Researcher: The target is a Cyanophyceae response regulator with CheY-like receiver, AAA-type ATPase and DNA-binding domains.

Target sequence, possibly a single domain: MPLILIVDDAQFTRRVICKSLQKQGYITREASNGREAIGLLDEEVPDCILLDLLMPEFDGWDVLTFLKENNYQIPVIVITADIQETSRQHCFELGAKAVINKPPKPDELNNALKKILGCTEENAR

Starting nanobody, numbered sequentially along its chain: EVQLVESGGGLVQAGGSLRLSCVASGIIDLGGLQAWYRQPPGNERDWVATIAKDFTVYADSVKGRFTVSRDNAKNTLYLQMNSLEPEDTATYYCWDHKANIWGQGTLVTVSS

Modelled complex:
């Protein structure tokens, strides 16, 4: 069961995403800010991080930069309202595997997770 | 008016060092995210280094040789470049994420 860490300072957003992921069979953990997210990595390494960029004080850019500086290999999907192309490109330079606009559409998020976690899609018929 | 102005470029021998500065004017929050990019002659712009609040990261090609830092009291972002190689020849730009602006660039030429 893949463990997904959801990092977003908005409780409503985290709850909606967590419920959707749990229905898809994922185990979820939540963090309400970047410092809490980094602390949780010391306890248990998730299979993927869903990361909001815009958070007070210790934001998603700090988390991305921390992960890259410390050579973590955890895939990150950025979910953000910041849609400037330069910012999107910079997320990829910092190691993000996908950037999804808020609010995330369930199909878009599920497809990104399947690609990143090695899933399959070659379904079938 | 909000501007970024790079300086400190020039001609240097391989193995040498340079320190680039990027002075921010206007209301730019240097406690946020800034980066250095470079554009080699005839090529596309490449990422060099990023500084966030407490963390810094570097492209593999410059890791261990370049150090990014900033001085909020002077509104200045720095790039210390050591052990320069001819492949480091480029125009260097600083970028501020929040304002989404670039400086005009400063040319660094490394001769063999």
């Amino acid at each position: 069961m893949p463990l997904i860490l959801i990092v977003d300072d908005a409780q409503f957003t985290r709850r909606v995403i967590c419920k959707s992921l749990q229905k898809q069979g994922y185990i979820t953990r939540e963090a309400s800010n970047g410092r809490e997210a980094i602390g949780l990595l010391d306890e248990e390494v998730p299979d993927c991080i869903l990361l909001d960029l815009l958070m007070p004080e210790f934001d998603g850019w700090d988390v991305l930069t921390f992960l890259k500086e410390n050579n973590y290999q955890i895939p990150v999907i950025v979910i953000t309202a910041d849609i400037q192309e330069t910012s999107r490109q910079h997320c990829f330079e910092l190691g993000a595997k996908a950037v999804i606009n808020k609010p995330p559409k369930p199909d878009e998020l599920n497809n990104a997770l399947k690609k990143i976690l090695g899933c399959t899609e070659e379904n079938a018929r | 008016e909000v501007q970024l102005v790079e300086s400190g470029g020039g001609l240097v021998q391989a193995g040498g060092s340079l320190r680039l500065s990027c002075v921010a004017s206007g209301i730019i929050d240097l406690g946020g995210l800034q980066a250095w990019y470079r554009q080699p002659p005839g090529n596309e712009r490449d990422w060099v280094a990023t500084i966030a609040k407490d963390f810094t990261v570097y492209a593999d090609s410059v890791k261990g040789r370049f150090t990014v830092s900033r001085d909020n009291a002077k509104n200045t972002l720095y790039l210390q470049m050591n052990s320069l190689e001819p492949e480091d020849t480029a125009t260097y730009y600083c970028w501020d994420h929040k304002a989404n602006i670039w400086g005009q660039g400063t040319l660094v030429t490394v001769s063999s």

Modeller: Every structure and outcome here comes from computational prediction, with nothing measured in an assay.

Researcher: The first candidate changes the nanobody by L33→V, F55→Y and N100→D. Good or bad for binding?

Modeller: Bad, by prediction. In the starting binder, L33 rests on target W61, F55 lies against target F58, D62, T65 and F66, and N100 hydrogen-bonds to target Q84. The candidate has no reliable bound arrangement, so its new contacts are unknown. The starting design remains the parent sequence, on which the next candidate is built.

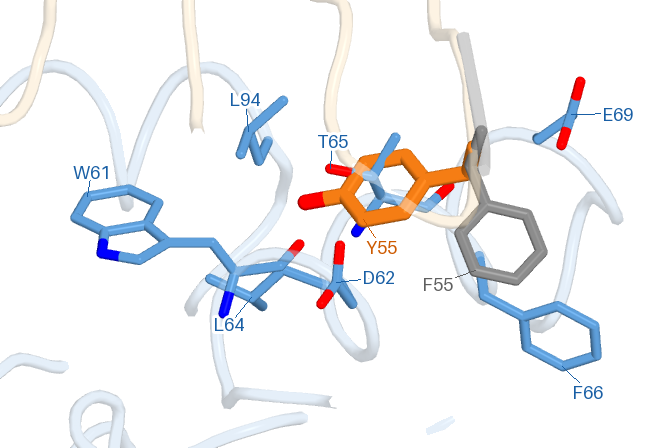
F55→Y is overlaid on the parent's pose near target D62, T65 and F66, with the old side chain gray, the new one orange and target residues blue. These views use one predicted model apiece and draw its polar contacts as dashes; the discussion ignores those that don't recur across predictions.

Researcher: Is the binder worse than the parent sequence after T50→Y, K53→L and F55→Y?

Modeller: Yes, it is predicted to bind worse. Binder T50 hydrogen-bonds to target H90 and touches target L94, while binder K53 bonds to the backbone of target E57. Tyrosine may be too bulky at 50, and leucine's side chain cannot hydrogen-bond. These are inferences, since the candidate cannot be placed with confidence.

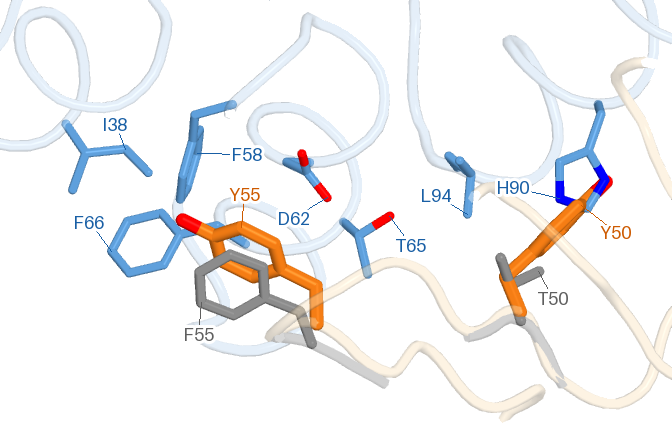
F55→Y and T50→Y are overlaid on the parent's pose, with target F58, F66, H90 and L94.

Researcher: Is binding gained or reduced with L33→V, F55→Y and V57→E?

Modeller: Reduced, in the prediction. Binder V57 lies against target T65, K68 and E69. A glutamate there might pair with the lysine, but could also be repelled by E69. With no dependable pose, that possibility cannot be separated from the other replacements.

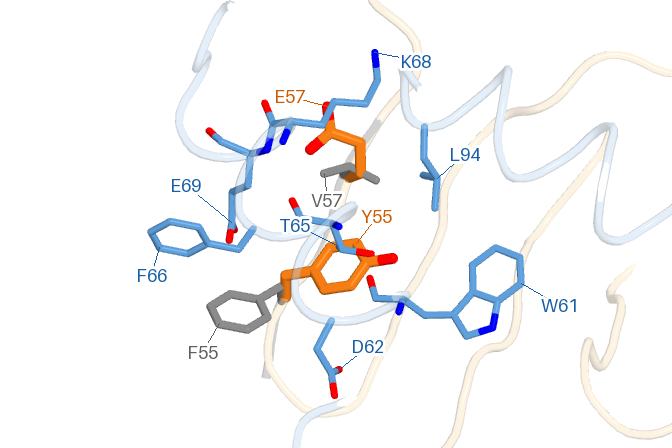
F55→Y and V57→E are laid onto the parent's pose beside target T65, F66, K68 and E69.

Researcher: Are A35→S and N100→D good or bad for binding?

Modeller: Bad, as computed. Binder A35 only grazes target H90, whereas binder N100 both touches and hydrogen-bonds to target Q84. Aspartate keeps asparagine's shape but adds a charge and loses the side chain's hydrogen-bond donor. That may matter, though the new contacts are unresolved and the serine could contribute.

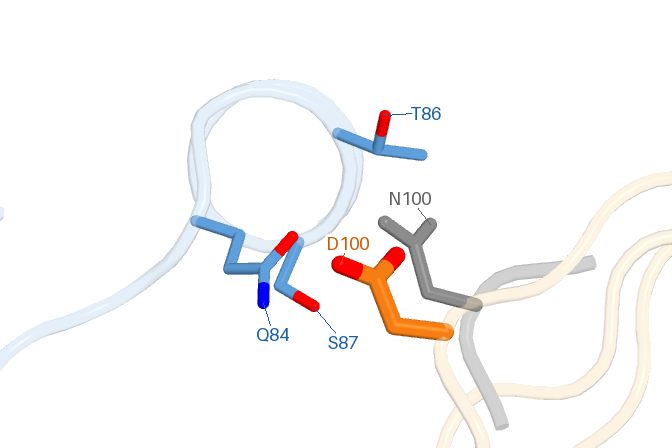
N100→D is shown with target Q84, T86 and S87.

Researcher: Do K53→G, V57→Q and N100→W make a worse binder than the parent sequence?

Modeller: Yes, weaker binding is expected, and no clear docking emerges. Glycine removes the side chain that reaches toward target E57 and D62. Glutamine puts a longer, polar group where valine meets the target helix, and tryptophan adds considerable bulk by target Q84. Any of these could be responsible.

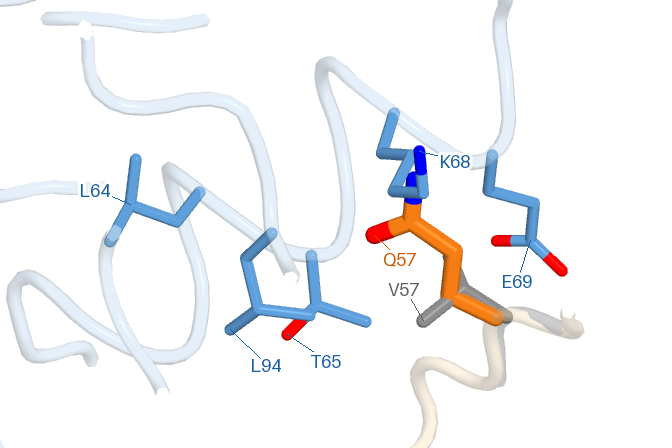
V57→Q is superimposed on the parent's pose near target T65, K68 and E69.

Researcher: With F55→H and V57→T, is binding gained or reduced?

Modeller: Predicted binding is reduced. Both replacements keep a roughly similar shape while adding polarity where the binder covers target T65 and its neighbours. The candidate's placement is uncertain, but I infer that this patch prefers nonpolar partners, since burying a polar group costs energy unless it finds a hydrogen bond.

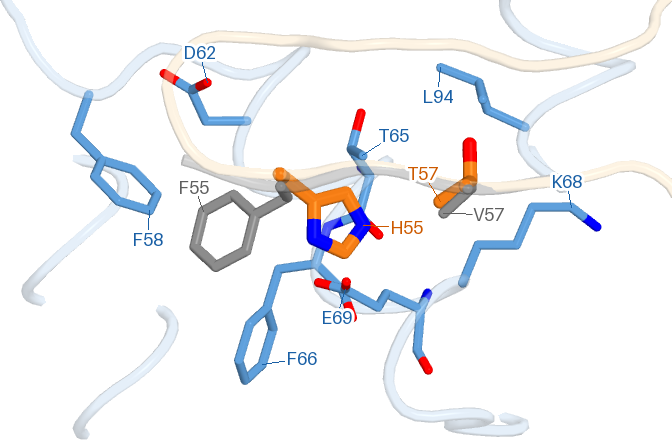
F55→H and V57→T are overlaid on the parent's pose, with target F58, T65, F66 and E69.

Researcher: Good or bad for binding: L33→Q, A52→S and V57→S?

Modeller: Bad, according to the prediction, so the parent sequence is still the starting one. Binder L33 touches target W61, and binder A52 and V57 both touch target T65. Making them all polar plausibly weakens that packing, although there is no trustworthy complex to confirm it.

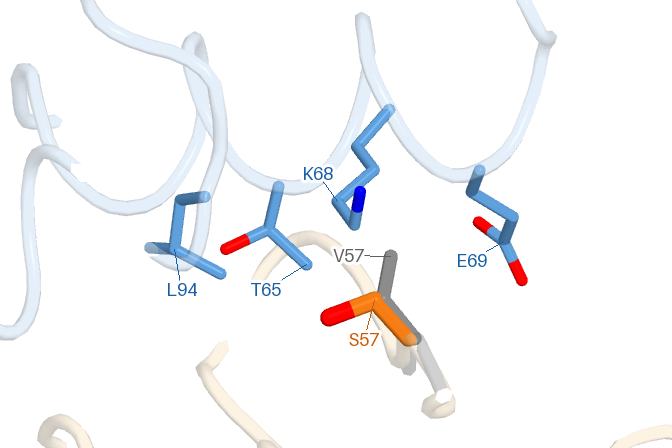
V57→S is laid onto the parent's pose beside target T65, K68 and E69.

Researcher: Is the binder worse after G31→N, A52→V and T56→I?

Modeller: No, it is predicted to bind far better, and this becomes the parent sequence. Binder V52 keeps alanine's contact with target T65 and also reaches target D62. Binder position 56, previously just brushing the target, now hydrogen-bonds through its backbone to target E69. Position 31 makes no consistent contact before or after.

Elsewhere, binder L33 gains contact with target H90 and binder K53 with target F58, while binder H97 loses its bond to target D82. Valine may fill spare room and settle CDR2 against the helix, but its effect is not isolated.

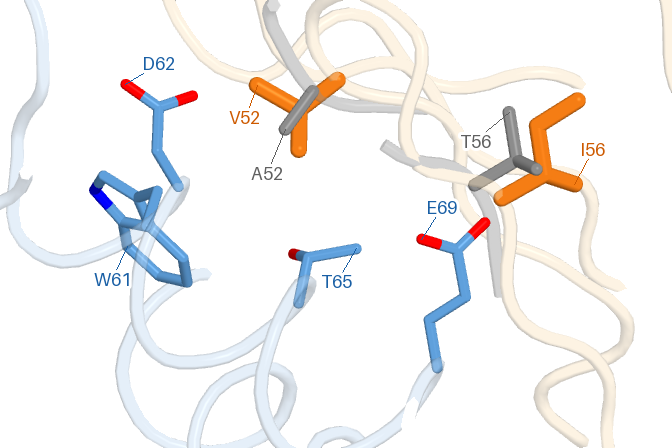
A52→V and T56→I are shown with target D62, T65 and E69.

Researcher: Is binding gained or reduced with Q34→M and I56→T?

Modeller: Neither; it is about unchanged in the prediction, and the parent sequence stays. Binder position 34 has no steady contact with either residue. Threonine at 56 keeps the bond to target E69, as a backbone interaction can. This suggests isoleucine is not essential to the preceding gain.

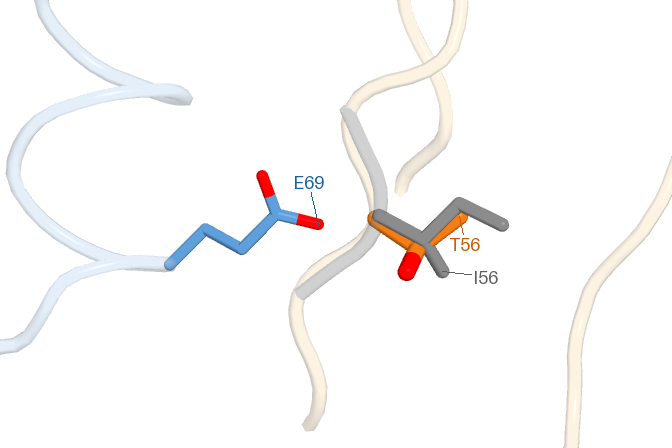
I56→T is shown beside target E69.

Researcher: Are L33→V, V52→L and N100→Y good or bad for binding?

Modeller: Very bad, as modelled, with no convincing pose. Valine shortens the binder side chain that spans target W61 and H90, leucine may overfill the space by target D62 and T65, and tyrosine replaces a small amide at target Q84. The first two remain hydrophobic, but hydrophobic residues also have to fit.

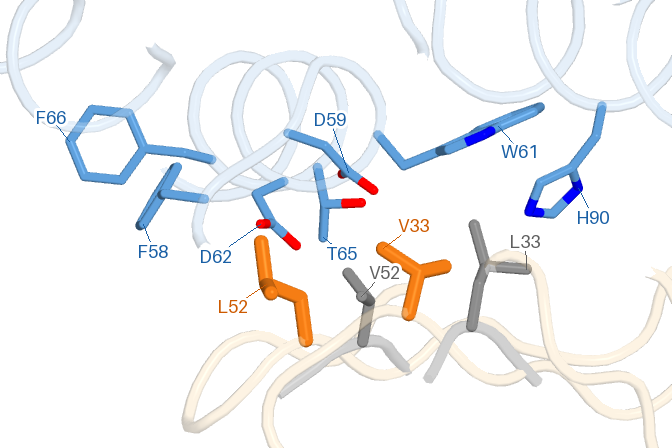
V52→L and L33→V are shown with target W61, D62, T65 and H90.

Researcher: After I56→T and H97→L, is the binder worse than the parent sequence?

Modeller: No, it is expected to bind better, and both replacements carry forward. Binder H97, in CDR3, touches target W61 and hydrogen-bonds to target S87; leucine gives up that bond and packs against both. Binder T56 keeps the backbone bond to target E69. Since I56→T also appears in the unchanged candidate, leucine is the likelier contributor, perhaps because it suits tryptophan's nonpolar surface.

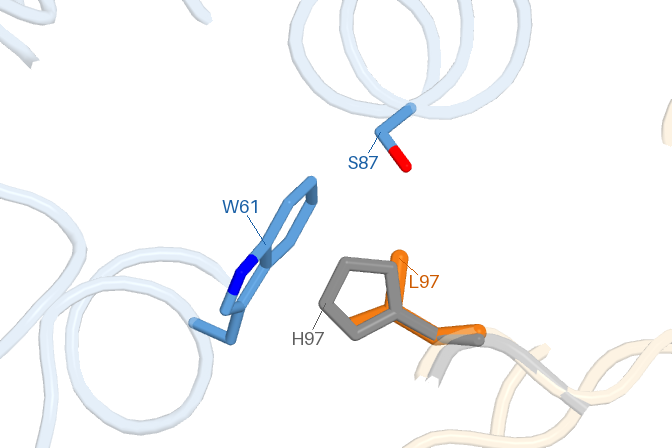
H97→L is shown with target W61 and S87.

Researcher: Do L33→S and V57→I bring a gain or a reduction in binding?

Modeller: A large predicted reduction, and the binder's position becomes uncertain. Serine is probably too small and polar to replace leucine against target W61 and H90. Isoleucine adds a carbon where valine already meets target T65, K68 and E69, so crowding is also possible.

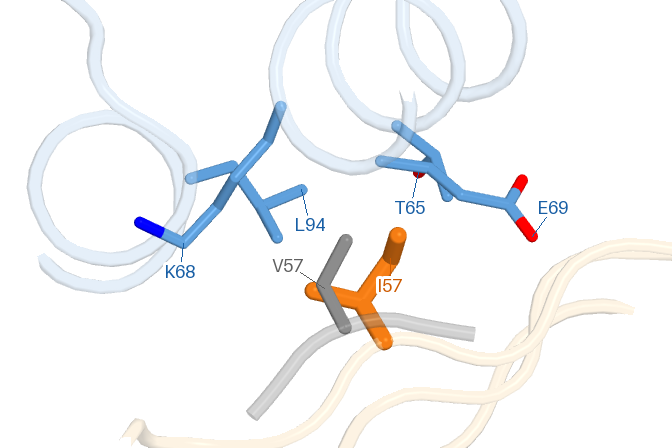
V57→I is shown near target T65, K68 and E69.

Researcher: Good or bad for binding: F55→Y, T56→R and N100→Y?

Modeller: Very bad, by prediction. Binder Y55 touches the same target residues as phenylalanine, and R56 keeps the backbone bond to target E69. Binder Y100 loses the hydrogen bond to target Q84 but still touches it, and adds packing and hydrogen bonds with target T86. These contacts do not readily explain so large a loss.

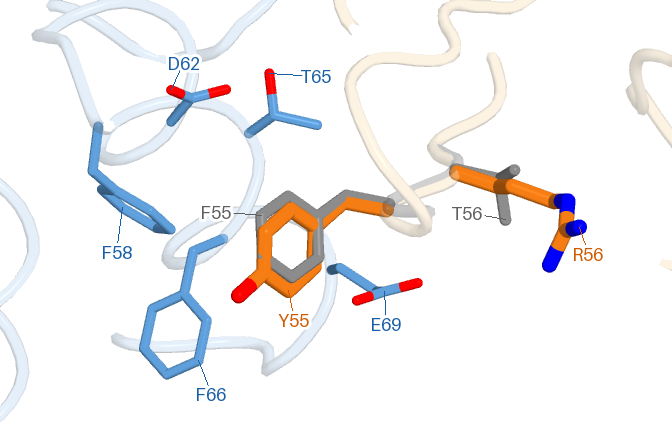
F55→Y and T56→R are shown with target F58, T65, F66 and E69.

Researcher: Is the binder worse than the parent sequence with L97→P and N100→H?

Modeller: Yes, its computed binding is far worse. Binder L97 packs against target W61 and S87, whereas proline loses W61 and only skims target Q84 and S87. Binder H100 preserves the contacts with target Q84, while binder T50 loses touch with target L94. The lost packing and proline's backbone constraint seem the likeliest causes, though histidine may share the blame.

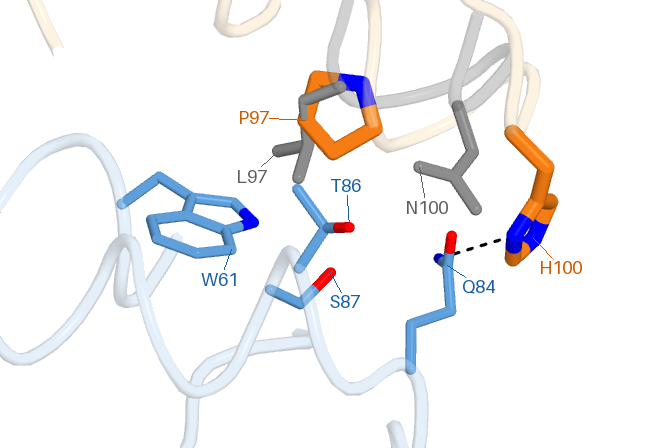
N100→H and L97→P are shown with target W61, Q84 and S87.

Researcher: Is binding gained or reduced with Q34→M, F55→M and T56→R?

Modeller: Gained, in the prediction, making this the parent sequence. Binder M55 keeps phenylalanine's contacts with target F58, T65, F66 and E69 and adds D62, perhaps because a flexible nonpolar chain follows the surface better. Binder R56 retains the backbone bond, and M34 has no steady contact. Meanwhile, binder V52 loses target D62 and binder K53 loses target F58. The gain belongs to the replacements together.

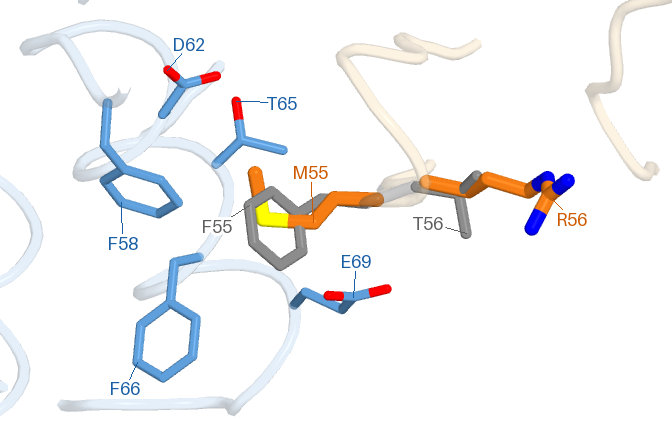
F55→M and T56→R are shown with target F58, D62, T65, F66 and E69.

Researcher: Are K53→R, M55→N and L97→Y good or bad for binding?

Modeller: Very bad, as predicted. Binder N55 makes only glancing contact with the patch methionine covers, and binder R56 loses its bond to target E69. Binder R53 keeps lysine's salt bridge to target D62 and bond to target E57, but approaches the like charge of target R35. Binder Y97 adds a hydrogen bond to target D82, and binder W47 and V52 gain packing, apparently too little to compensate.

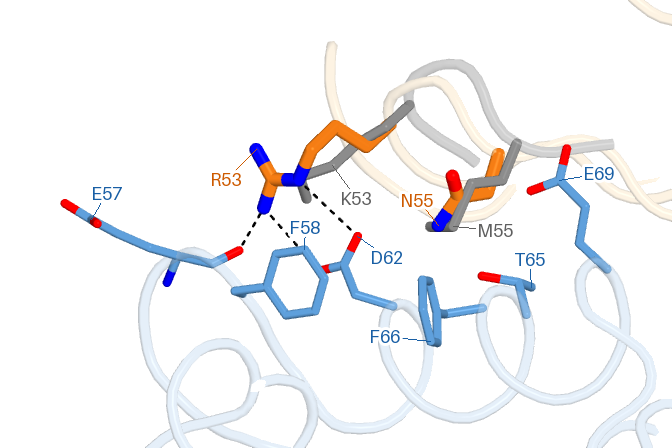
M55→N and K53→R are shown with target E57, F58, D62, T65 and F66.

Researcher: Which design is best overall?

Modeller: The one carrying G31→N, Q34→M, A52→V, F55→M, T56→R and H97→L, which has a confidently modelled interface and is predicted to bind far better than the start.

Final sequence: EVQLVESGGGLVQAGGSLRLSCVASGIIDLNGLMAWYRQPPGNERDWVATIVKDMRVYADSVKGRFTVSRDNAKNTLYLQMNSLEPEDTATYYCWDLKANIWGQGTLVTVSS

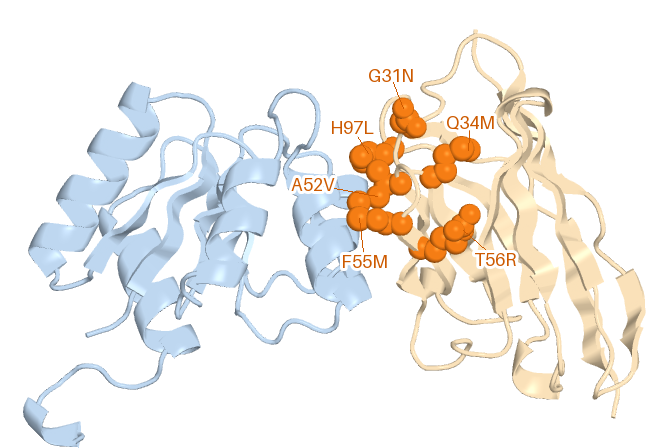
The whole final complex shows the target in pale blue and the binder in pale orange, with side chains that differ from the start as orange spheres.

Researcher: What does this target want from a binder?

Modeller: The predictions favor well-fitted nonpolar side chains along the target helix from W61 to E69: binder L33 and L97 against the tryptophan, compact V52 and V57 against target T65, and M55 reaching target F58 and F66. Around them, binder K53 pairs with target D62, and position 56 bonds to target E69 through its backbone, accepting several side chains.

On the helix bearing target H90, the favored designs keep hydrogen bonds from binder Y37 and T50 and packing from binder W47 and W95, with the small amide of binder N100 beside target Q84. Of these, Y37, W47 and W95 are never varied.

The predictions disfavor candidates with polar residues at binder 33, 52, 55 or 57, including tyrosine at 55, as well as a shorter chain at 33, anything larger than valine at 52 or 57, proline at 97, or a replacement for N100. Because every candidate combines replacements, these preferences remain inferences.